The target is Immunity protein 10, from Actinomycetes.

Target sequence: MSYRFVARAVGVEIDPDGYFIEAGVAEGPDGSGFVLLFMCDGAEPDEQDVSLGLDTHCVVTADQGTAYGCVREAVLTDDVLRVSLDPSSLDALRLEDAEIEAVLEAPAEDIARFREVLARVLAYGREDARPVRVAI

Starting minibinder: MKKEDLLRKLEKAGLSPDEAEEIFNAIIRYFFGGEPLSEEEQEEVLEERAPEVHALKRQLVRDRRRQ

This is the structural model for those sequences.
């Protein structure tokens, strides 16, 4: 089963002080509706991060659904982002479908930046929690 | 997770102690709905919801940076 939506907001943010890195897509141009926000710290995990399981990428959805190390595959081709999520994370993410397709309707330069930053987020942290496939 | 640990991470992000406290209170309000909870009760619940607390913390810092 998959969930497919049109993402009219595509954006990135890299904190200049290195606190966070994020790349996100949302259904509404103002960031409303269905949301996938991919985040990580800007700095290497410290001991507390490791002990709490925060040494991975995370995904945030609408209503603060949150899970860490939950992306299994991410493919971005023909301006369609296809994400496969760990099914065990669906309750925490407040999602019904582990397979999500976002059709990106945004300026090409925004999509290119999103591609770059998403790749960086998905490569963050503990190696065994990274996606098994990234083709973006 | 202790309140002190959260405040320390926020101060490492360059926030003043007052700014860090404001973000901590916003996190508490989001997850507890403004109910008066003891420090001990807050710490217990924060430990149970640590993943969401840390994600929201980053989002609130981001929002503050945009101002």
């Amino acid at each position: 089963m998959s969930y497919r939506f049109v993402a009219r907001a595509v954006g990135v943010e890299i904190d200049p002080d290195g606190y966070f890195i994020e790349a996100g897509v949302a259904e509404g141009p103002d960031g409303s509706g269905f949301v996938l926000l991919f985040m990580c710290d800007g700095a290497e995990p410290d001991e507390q991060d490791v002990s709490l399981g925060l040494d991975t990428h995370c995904v945030v959805t609408a209503d603060q659904g949150t899970a860490y190390g939950c992306v299994r595959e991410a493919v971005l081709t023909d301006d369609v982002l296809r994400v496969s999520l760990d099914p065990s994370s669906l309750d925490a993410l407040r999602l019904e479908d582990a397979e999500i397709e976002a059709v990106l309707e945004a300026p090409a330069e925004d999509i290119a930046r999103f591609r770059e930053v998403l790749a960086r987020v998905l490569a963050y942290g503990r190696e065994d929690a990274r996606p098994v496939r990234v083709a973006i | 997770m202790k309140k002190e640990d959260l405040l320390r991470k926020l101060e490492k992000a360059g926030l003043s102690p007052d700014e860090a406290e404001e973000i901590f209170n916003a996190i508490i309000r989001y997850f507890f709905g403004g109910e008066p909870l003891s420090e001990e009760e807050q710490e217990e619940v924060l430990e149970e919801r640590a993943p969401e607390v840390h994600a929201l913390k980053r989002q609130l810092v981001r929002d503050r940076r945009r101002q």

All structures and binding outcomes here are a model's predictions, not measurements.

We begin by mutating the binder's arginine 65 to lysine. In helix 4, this arginine forms salt bridges with the target's Asp15 and Asp17. The variant ranks about level with the starting design, which remains the running best. Lysine keeps both bridges, so its positive charge seems sufficient in this setting.

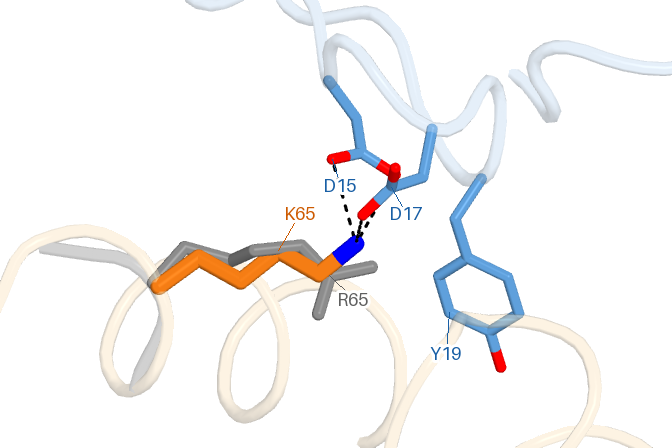
Arginine 65 (gray) to lysine (orange), with the target's Asp15, Asp17 and Tyr19 in blue. Only one of the repeated predictions is pictured each time, with dashes for its possible hydrogen bonds; the text follows the consensus of the predictions, so the two can differ.

Next is glutamate 52 to methionine, at a helix 4 position that only grazes the target's Gln64 and Thr66. This ranks far worse, and the model cannot place the binder reliably. Such faint contacts do not explain the loss.

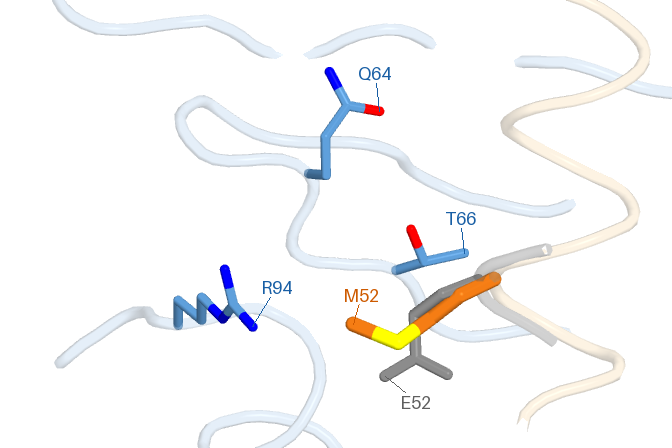
Glutamate 52 to methionine, near target Gln64, Thr66 and Arg94.

Now take arginine 58 to aspartate, also in helix 4. The arginine lies against the target's Phe20 and Met39 and pairs with its Asp41. The variant ranks better and becomes the running best. Asp58 rests on target Tyr19 and Phe20, despite the like charge of Asp41 nearby. The binder's Lys9 and His54 gain hydrogen bonds to target Tyr19 and Asp41 respectively, while its Pro51 loses one to target Tyr68. Perhaps a shorter side chain lets the binder settle in a way that outweighs the repulsion.

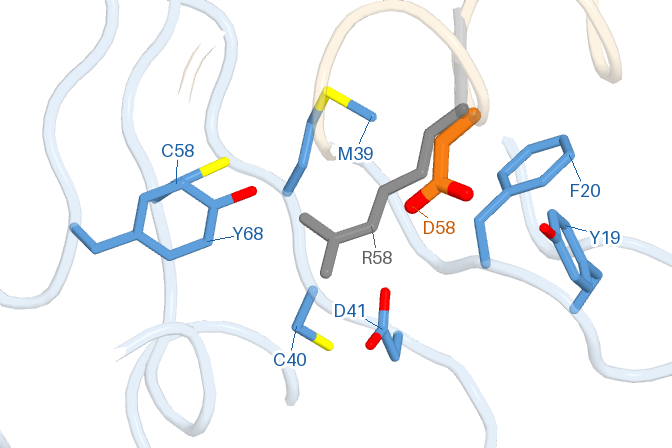
Arginine 58 to aspartate, among target Tyr19, Phe20, Met39 and Asp41.

With Asp58 in place, we try proline 51 to glutamate. Early in helix 4, the proline contacts the target's Leu54 and Tyr68. The result ranks far worse, with no dependable binding position. A charged side chain probably suits this hydrophobic patch poorly.

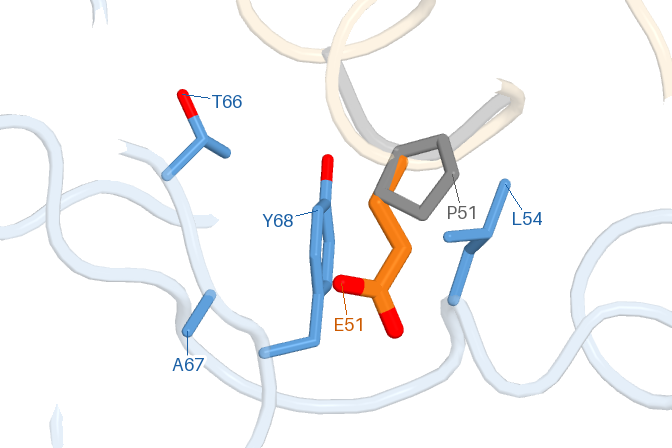
Proline 51 to glutamate, beside target Leu54 and Tyr68.

Two helix 4 mutations come together: leucine 56 to methionine and valine 61 to leucine. Leu56 brushes the target's Gln64, and Val61 sits on the target's Tyr19. The pair ranks far worse. The docking becomes uncertain, and neither mutation can be blamed individually.

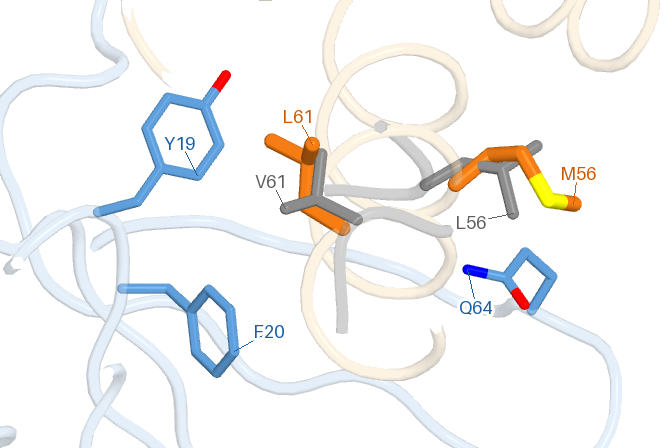
Leucine 56 to methionine and valine 61 to leucine, overlaid on the earlier pose with target Tyr19, Phe20 and Gln64.

We return to arginine 65 to lysine, now alongside Asp58. The arginine still bridges the target's Asp15 and Asp17. This time the variant ranks far worse, and its placement is unreliable. The contacts offer no explanation, but a mutation tolerated in one design evidently need not be tolerated in another.

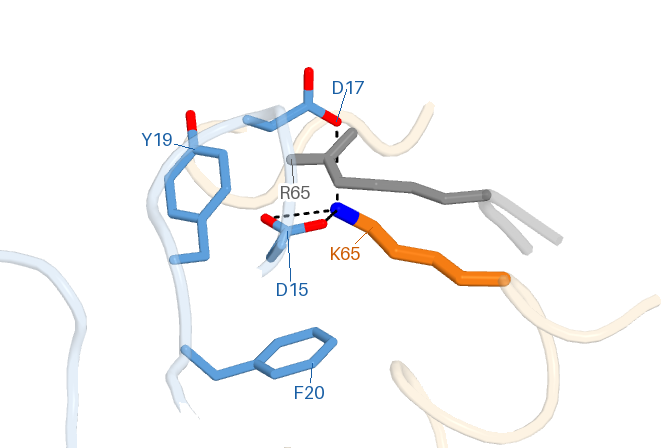
Arginine 65 to lysine, near target Asp15 and Asp17.

Over in helix 1, consider lysine 9 to arginine. The lysine forms salt bridges with the target's Asp46 and Asp49 and a backbone hydrogen bond with its Tyr19. This ranks far worse, leaving no trustworthy complex. Since charge is preserved, arginine's broader tip may be the difficulty.

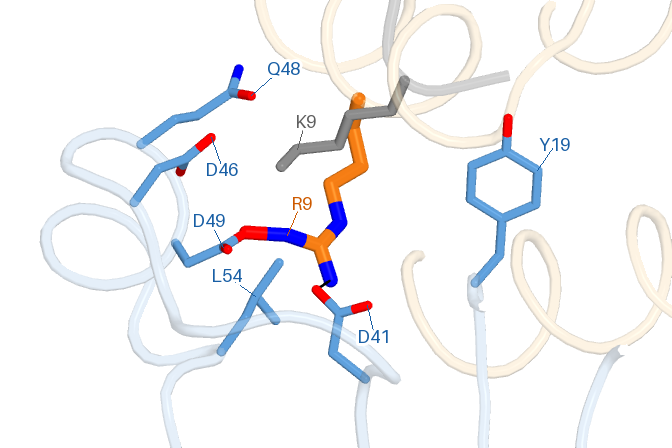
Lysine 9 to arginine, with target Tyr19, Asp46 and Asp49.

Another variant combines alanine 55 to proline with aspartate 58 to histidine. In helix 4, Ala55 makes a backbone hydrogen bond with target Tyr68, while Asp58 meets target Tyr19 and Phe20. Together they rank far worse, without a convincing docked structure. Proline lacks a backbone amide hydrogen and could distort the helix, though histidine may also contribute.

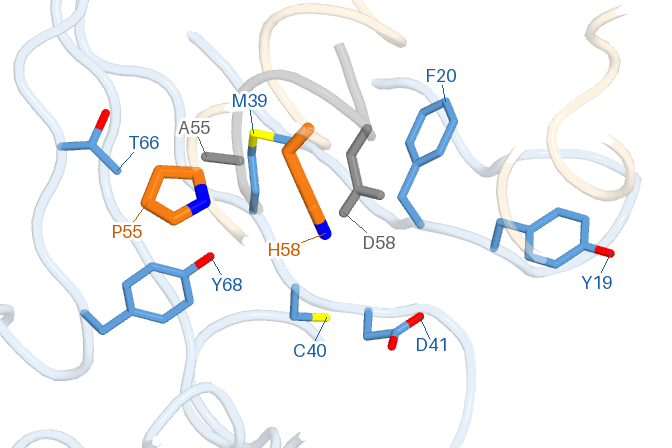
Alanine 55 to proline and aspartate 58 to histidine, with target Tyr19, Phe20 and Tyr68.

What about leucine 10 to phenylalanine? This helix 1 leucine lightly touches the target's Tyr19. The variant ranks far worse, and the model is unsure where it sits. The larger ring might disturb the binder's own packing, but the contacts do not settle this.

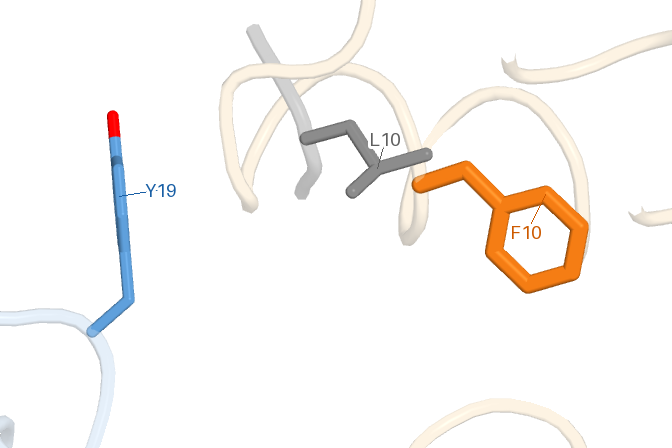
Leucine 10 to phenylalanine, beside target Tyr19.

In the binder's opening loop, lysine 2 to asparagine changes a residue that hardly reaches the target's Gln48. The ranking is essentially unchanged, and the mutation is not kept. Asparagine makes the same marginal contact, suggesting this side chain matters little.

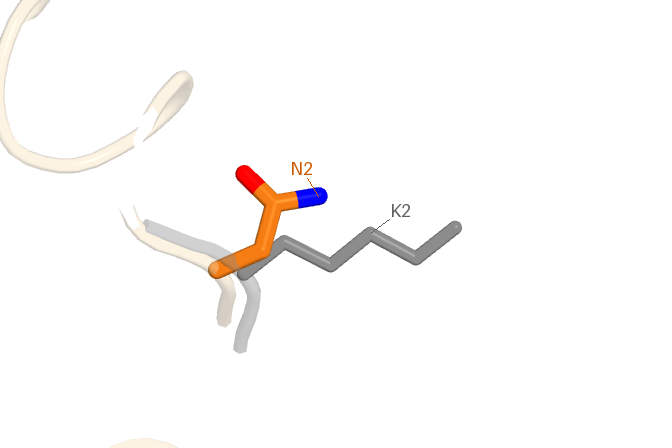
Lysine 2 to asparagine, with no target residue near enough to show.

Now we pair alanine 13 to methionine with glutamine 59 to threonine. Ala13, in helix 1, lies against target Tyr19, and Gln59, in helix 4, against target Leu37 and Met39. This combination ranks far worse and yields no reliable arrangement. Methionine may crowd the tyrosine, or threonine may be too short to reach its partners.

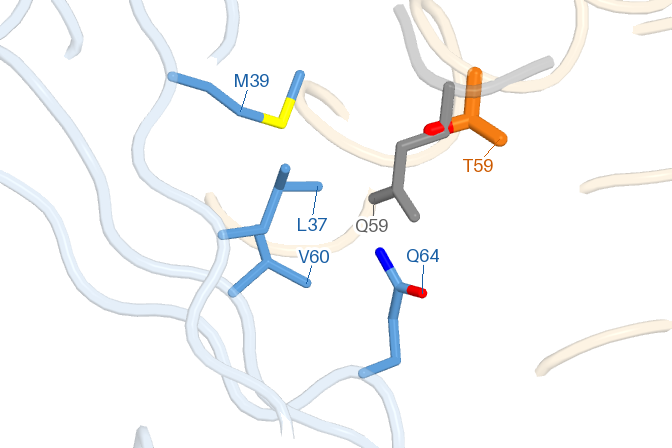
Glutamine 59 to threonine, near target Leu37, Met39 and Val60.

Next come alanine 50 to proline and aspartate 58 to leucine. Ala50, at the start of helix 4, skims target Leu52 and Leu54, while Asp58 touches target Tyr19 and Phe20 close to Asp41. The variant ranks better, and both mutations enter the running best. Pro50 rests on target Leu52, and Leu58 covers target Tyr19, Phe20 and Met39. The binder's His54 and Ala55 gain contacts with target Tyr68, and its Lys57 with target Tyr19, although its Lys9 loses a hydrogen bond. Leucine plausibly suits the hydrophobic patch while removing a repulsion, and proline often fits a helix's start, but their contributions cannot be separated.

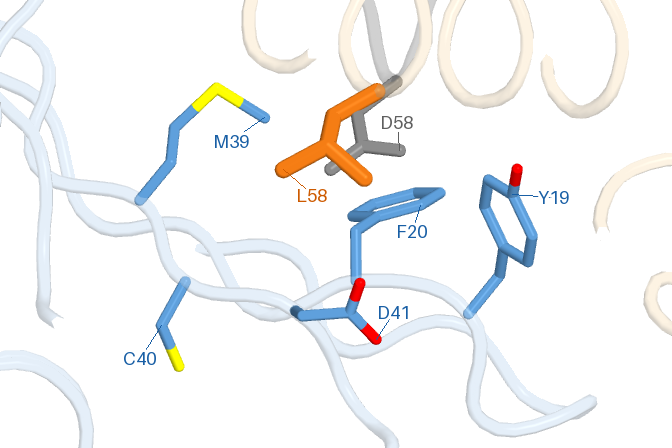
Aspartate 58 to leucine, among target Tyr19, Phe20, Met39 and Asp41.

From there we try leucine 58 to tryptophan, replacing the side chain on target Tyr19, Phe20 and Met39. It ranks far worse. Tryptophan keeps those partners and adds target Cys40 and Asp41, but the binder's Ala55 loses its hold on target Tyr68, and its His54 no longer packs against target Asp41. The bulky ring likely displaces its neighbors.

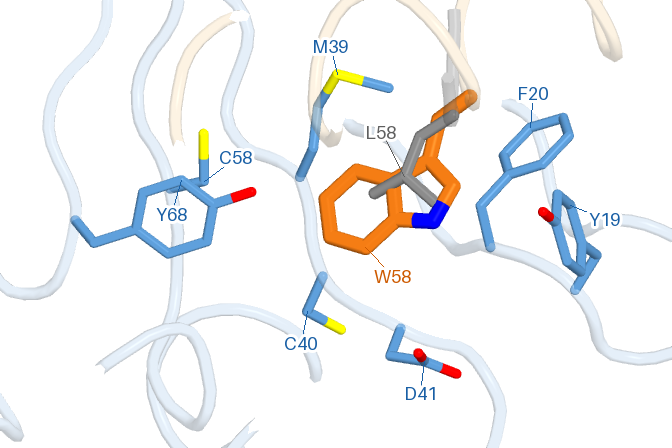
Leucine 58 to tryptophan, with target Phe20, Met39, Asp41 and Tyr68.

Consider methionine 1 to leucine together with lysine 9 to arginine. Met1, at the binder's tip, contacts target Leu52, and Lys9 bridges target Asp46 and Asp49. The pair ranks far worse. Leu1 now grazes target Gln64, and Arg9 lies near the similarly charged target Arg94. These different partners suggest that the whole binder has shifted.

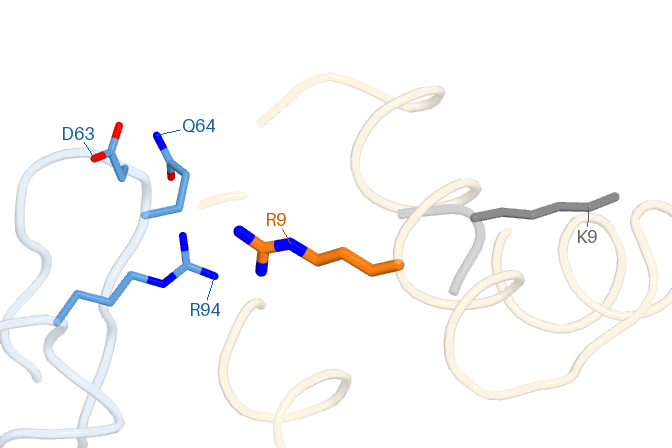
Lysine 9 to arginine, with the old binder overlaid on the new pose near target Asp63, Gln64 and Arg94.

Another pairing is arginine 29 to glutamate with arginine 65 to lysine. Arg29, in helix 2, has no consistent target partner, while Arg65 bridges target Asp15 and Asp17. This ranks worse. Glu29 also finds no regular partner and Lys65 keeps both bridges, but the binder's His54 loses its packing against target Asp41. Which mutation is responsible remains unclear.

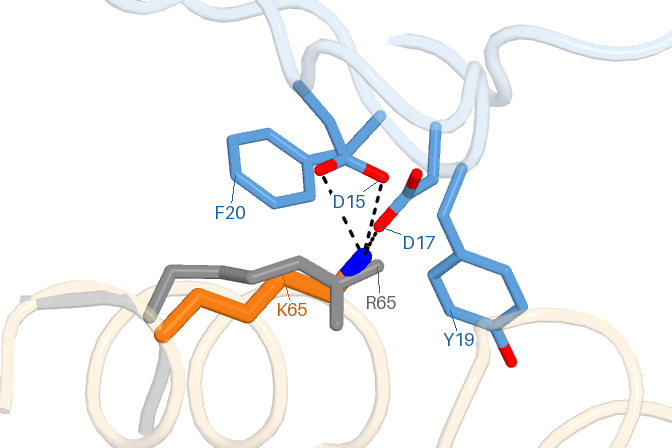
Arginine 65 to lysine, beside target Asp15, Asp17 and Tyr19.

We also combine lysine 9 to arginine with arginine 65 to lysine. Lys9 pairs with target Asp46 and Asp49, and Arg65 with target Asp15 and Asp17. The variant ranks worse. All those bridges survive and Arg9 adds one to target Asp41, yet packing is lost between binder Asp5 and target Gln48, and between binder His54 and target Asp41. Extra charge pairing apparently does not make up for a looser fit.

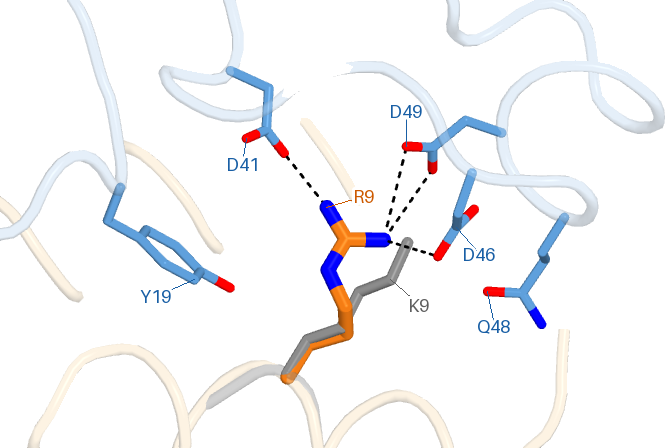
Lysine 9 to arginine, near target Asp41, Asp46 and Asp49.

Now take alanine 55 to leucine with glutamine 59 to methionine. Ala55 nestles against target Tyr68 and shares a backbone hydrogen bond with it, while Gln59 contacts target Leu37, Met39 and Val60. The result ranks far worse, with no credible placement. Leucine may be too large for the alanine's space, although methionine's effect is not tested alone.

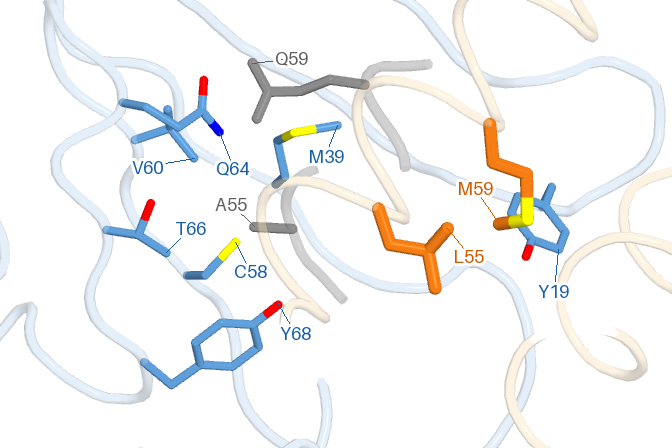
Alanine 55 to leucine and glutamine 59 to methionine, overlaid on the earlier pose with target Met39, Val60 and Tyr68.

The best design overall carries alanine 50 to proline and arginine 58 to leucine, the latter reached by way of aspartate. It ranks far better than the start, and its interface is predicted with confidence.

Final sequence: MKKEDLLRKLEKAGLSPDEAEEIFNAIIRYFFGGEPLSEEEQEEVLEERPPEVHALKLQLVRDRRRQ

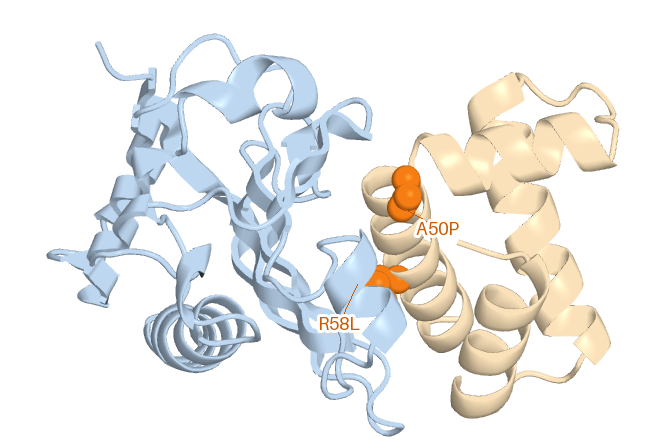
The final complex, with the target pale blue, the binder pale orange, and the binder's Pro50 and Leu58 as orange spheres.

The predictions favor a binder whose helix 4 fits closely along the target's hydrophobic surface. Position 58 does best with a medium-sized nonpolar side chain, leucine here, against target Tyr19, Phe20 and Met39, in a design that also sets Pro50 on target Leu52. Around these, the favored binder keeps Pro51, His54 and a small Ala55 on target Tyr68, Gln59 on target Leu37, Met39 and Val60, and Leu10, Ala13, Lys57 and Val61 around target Tyr19.

Positive side chains meet the target's acidic residues: binder Lys9 pairs with target Asp46 and Asp49, Arg65 with target Asp15 and Asp17, and Arg62 and Arg66 with target Glu22. The predictions disfavor tryptophan at binder position 58, glutamate at 51, methionine at 52 and phenylalanine at 10. They also argue against exchanging lysine and arginine at 9 or 65, where keeping the charge does not reliably keep the fit.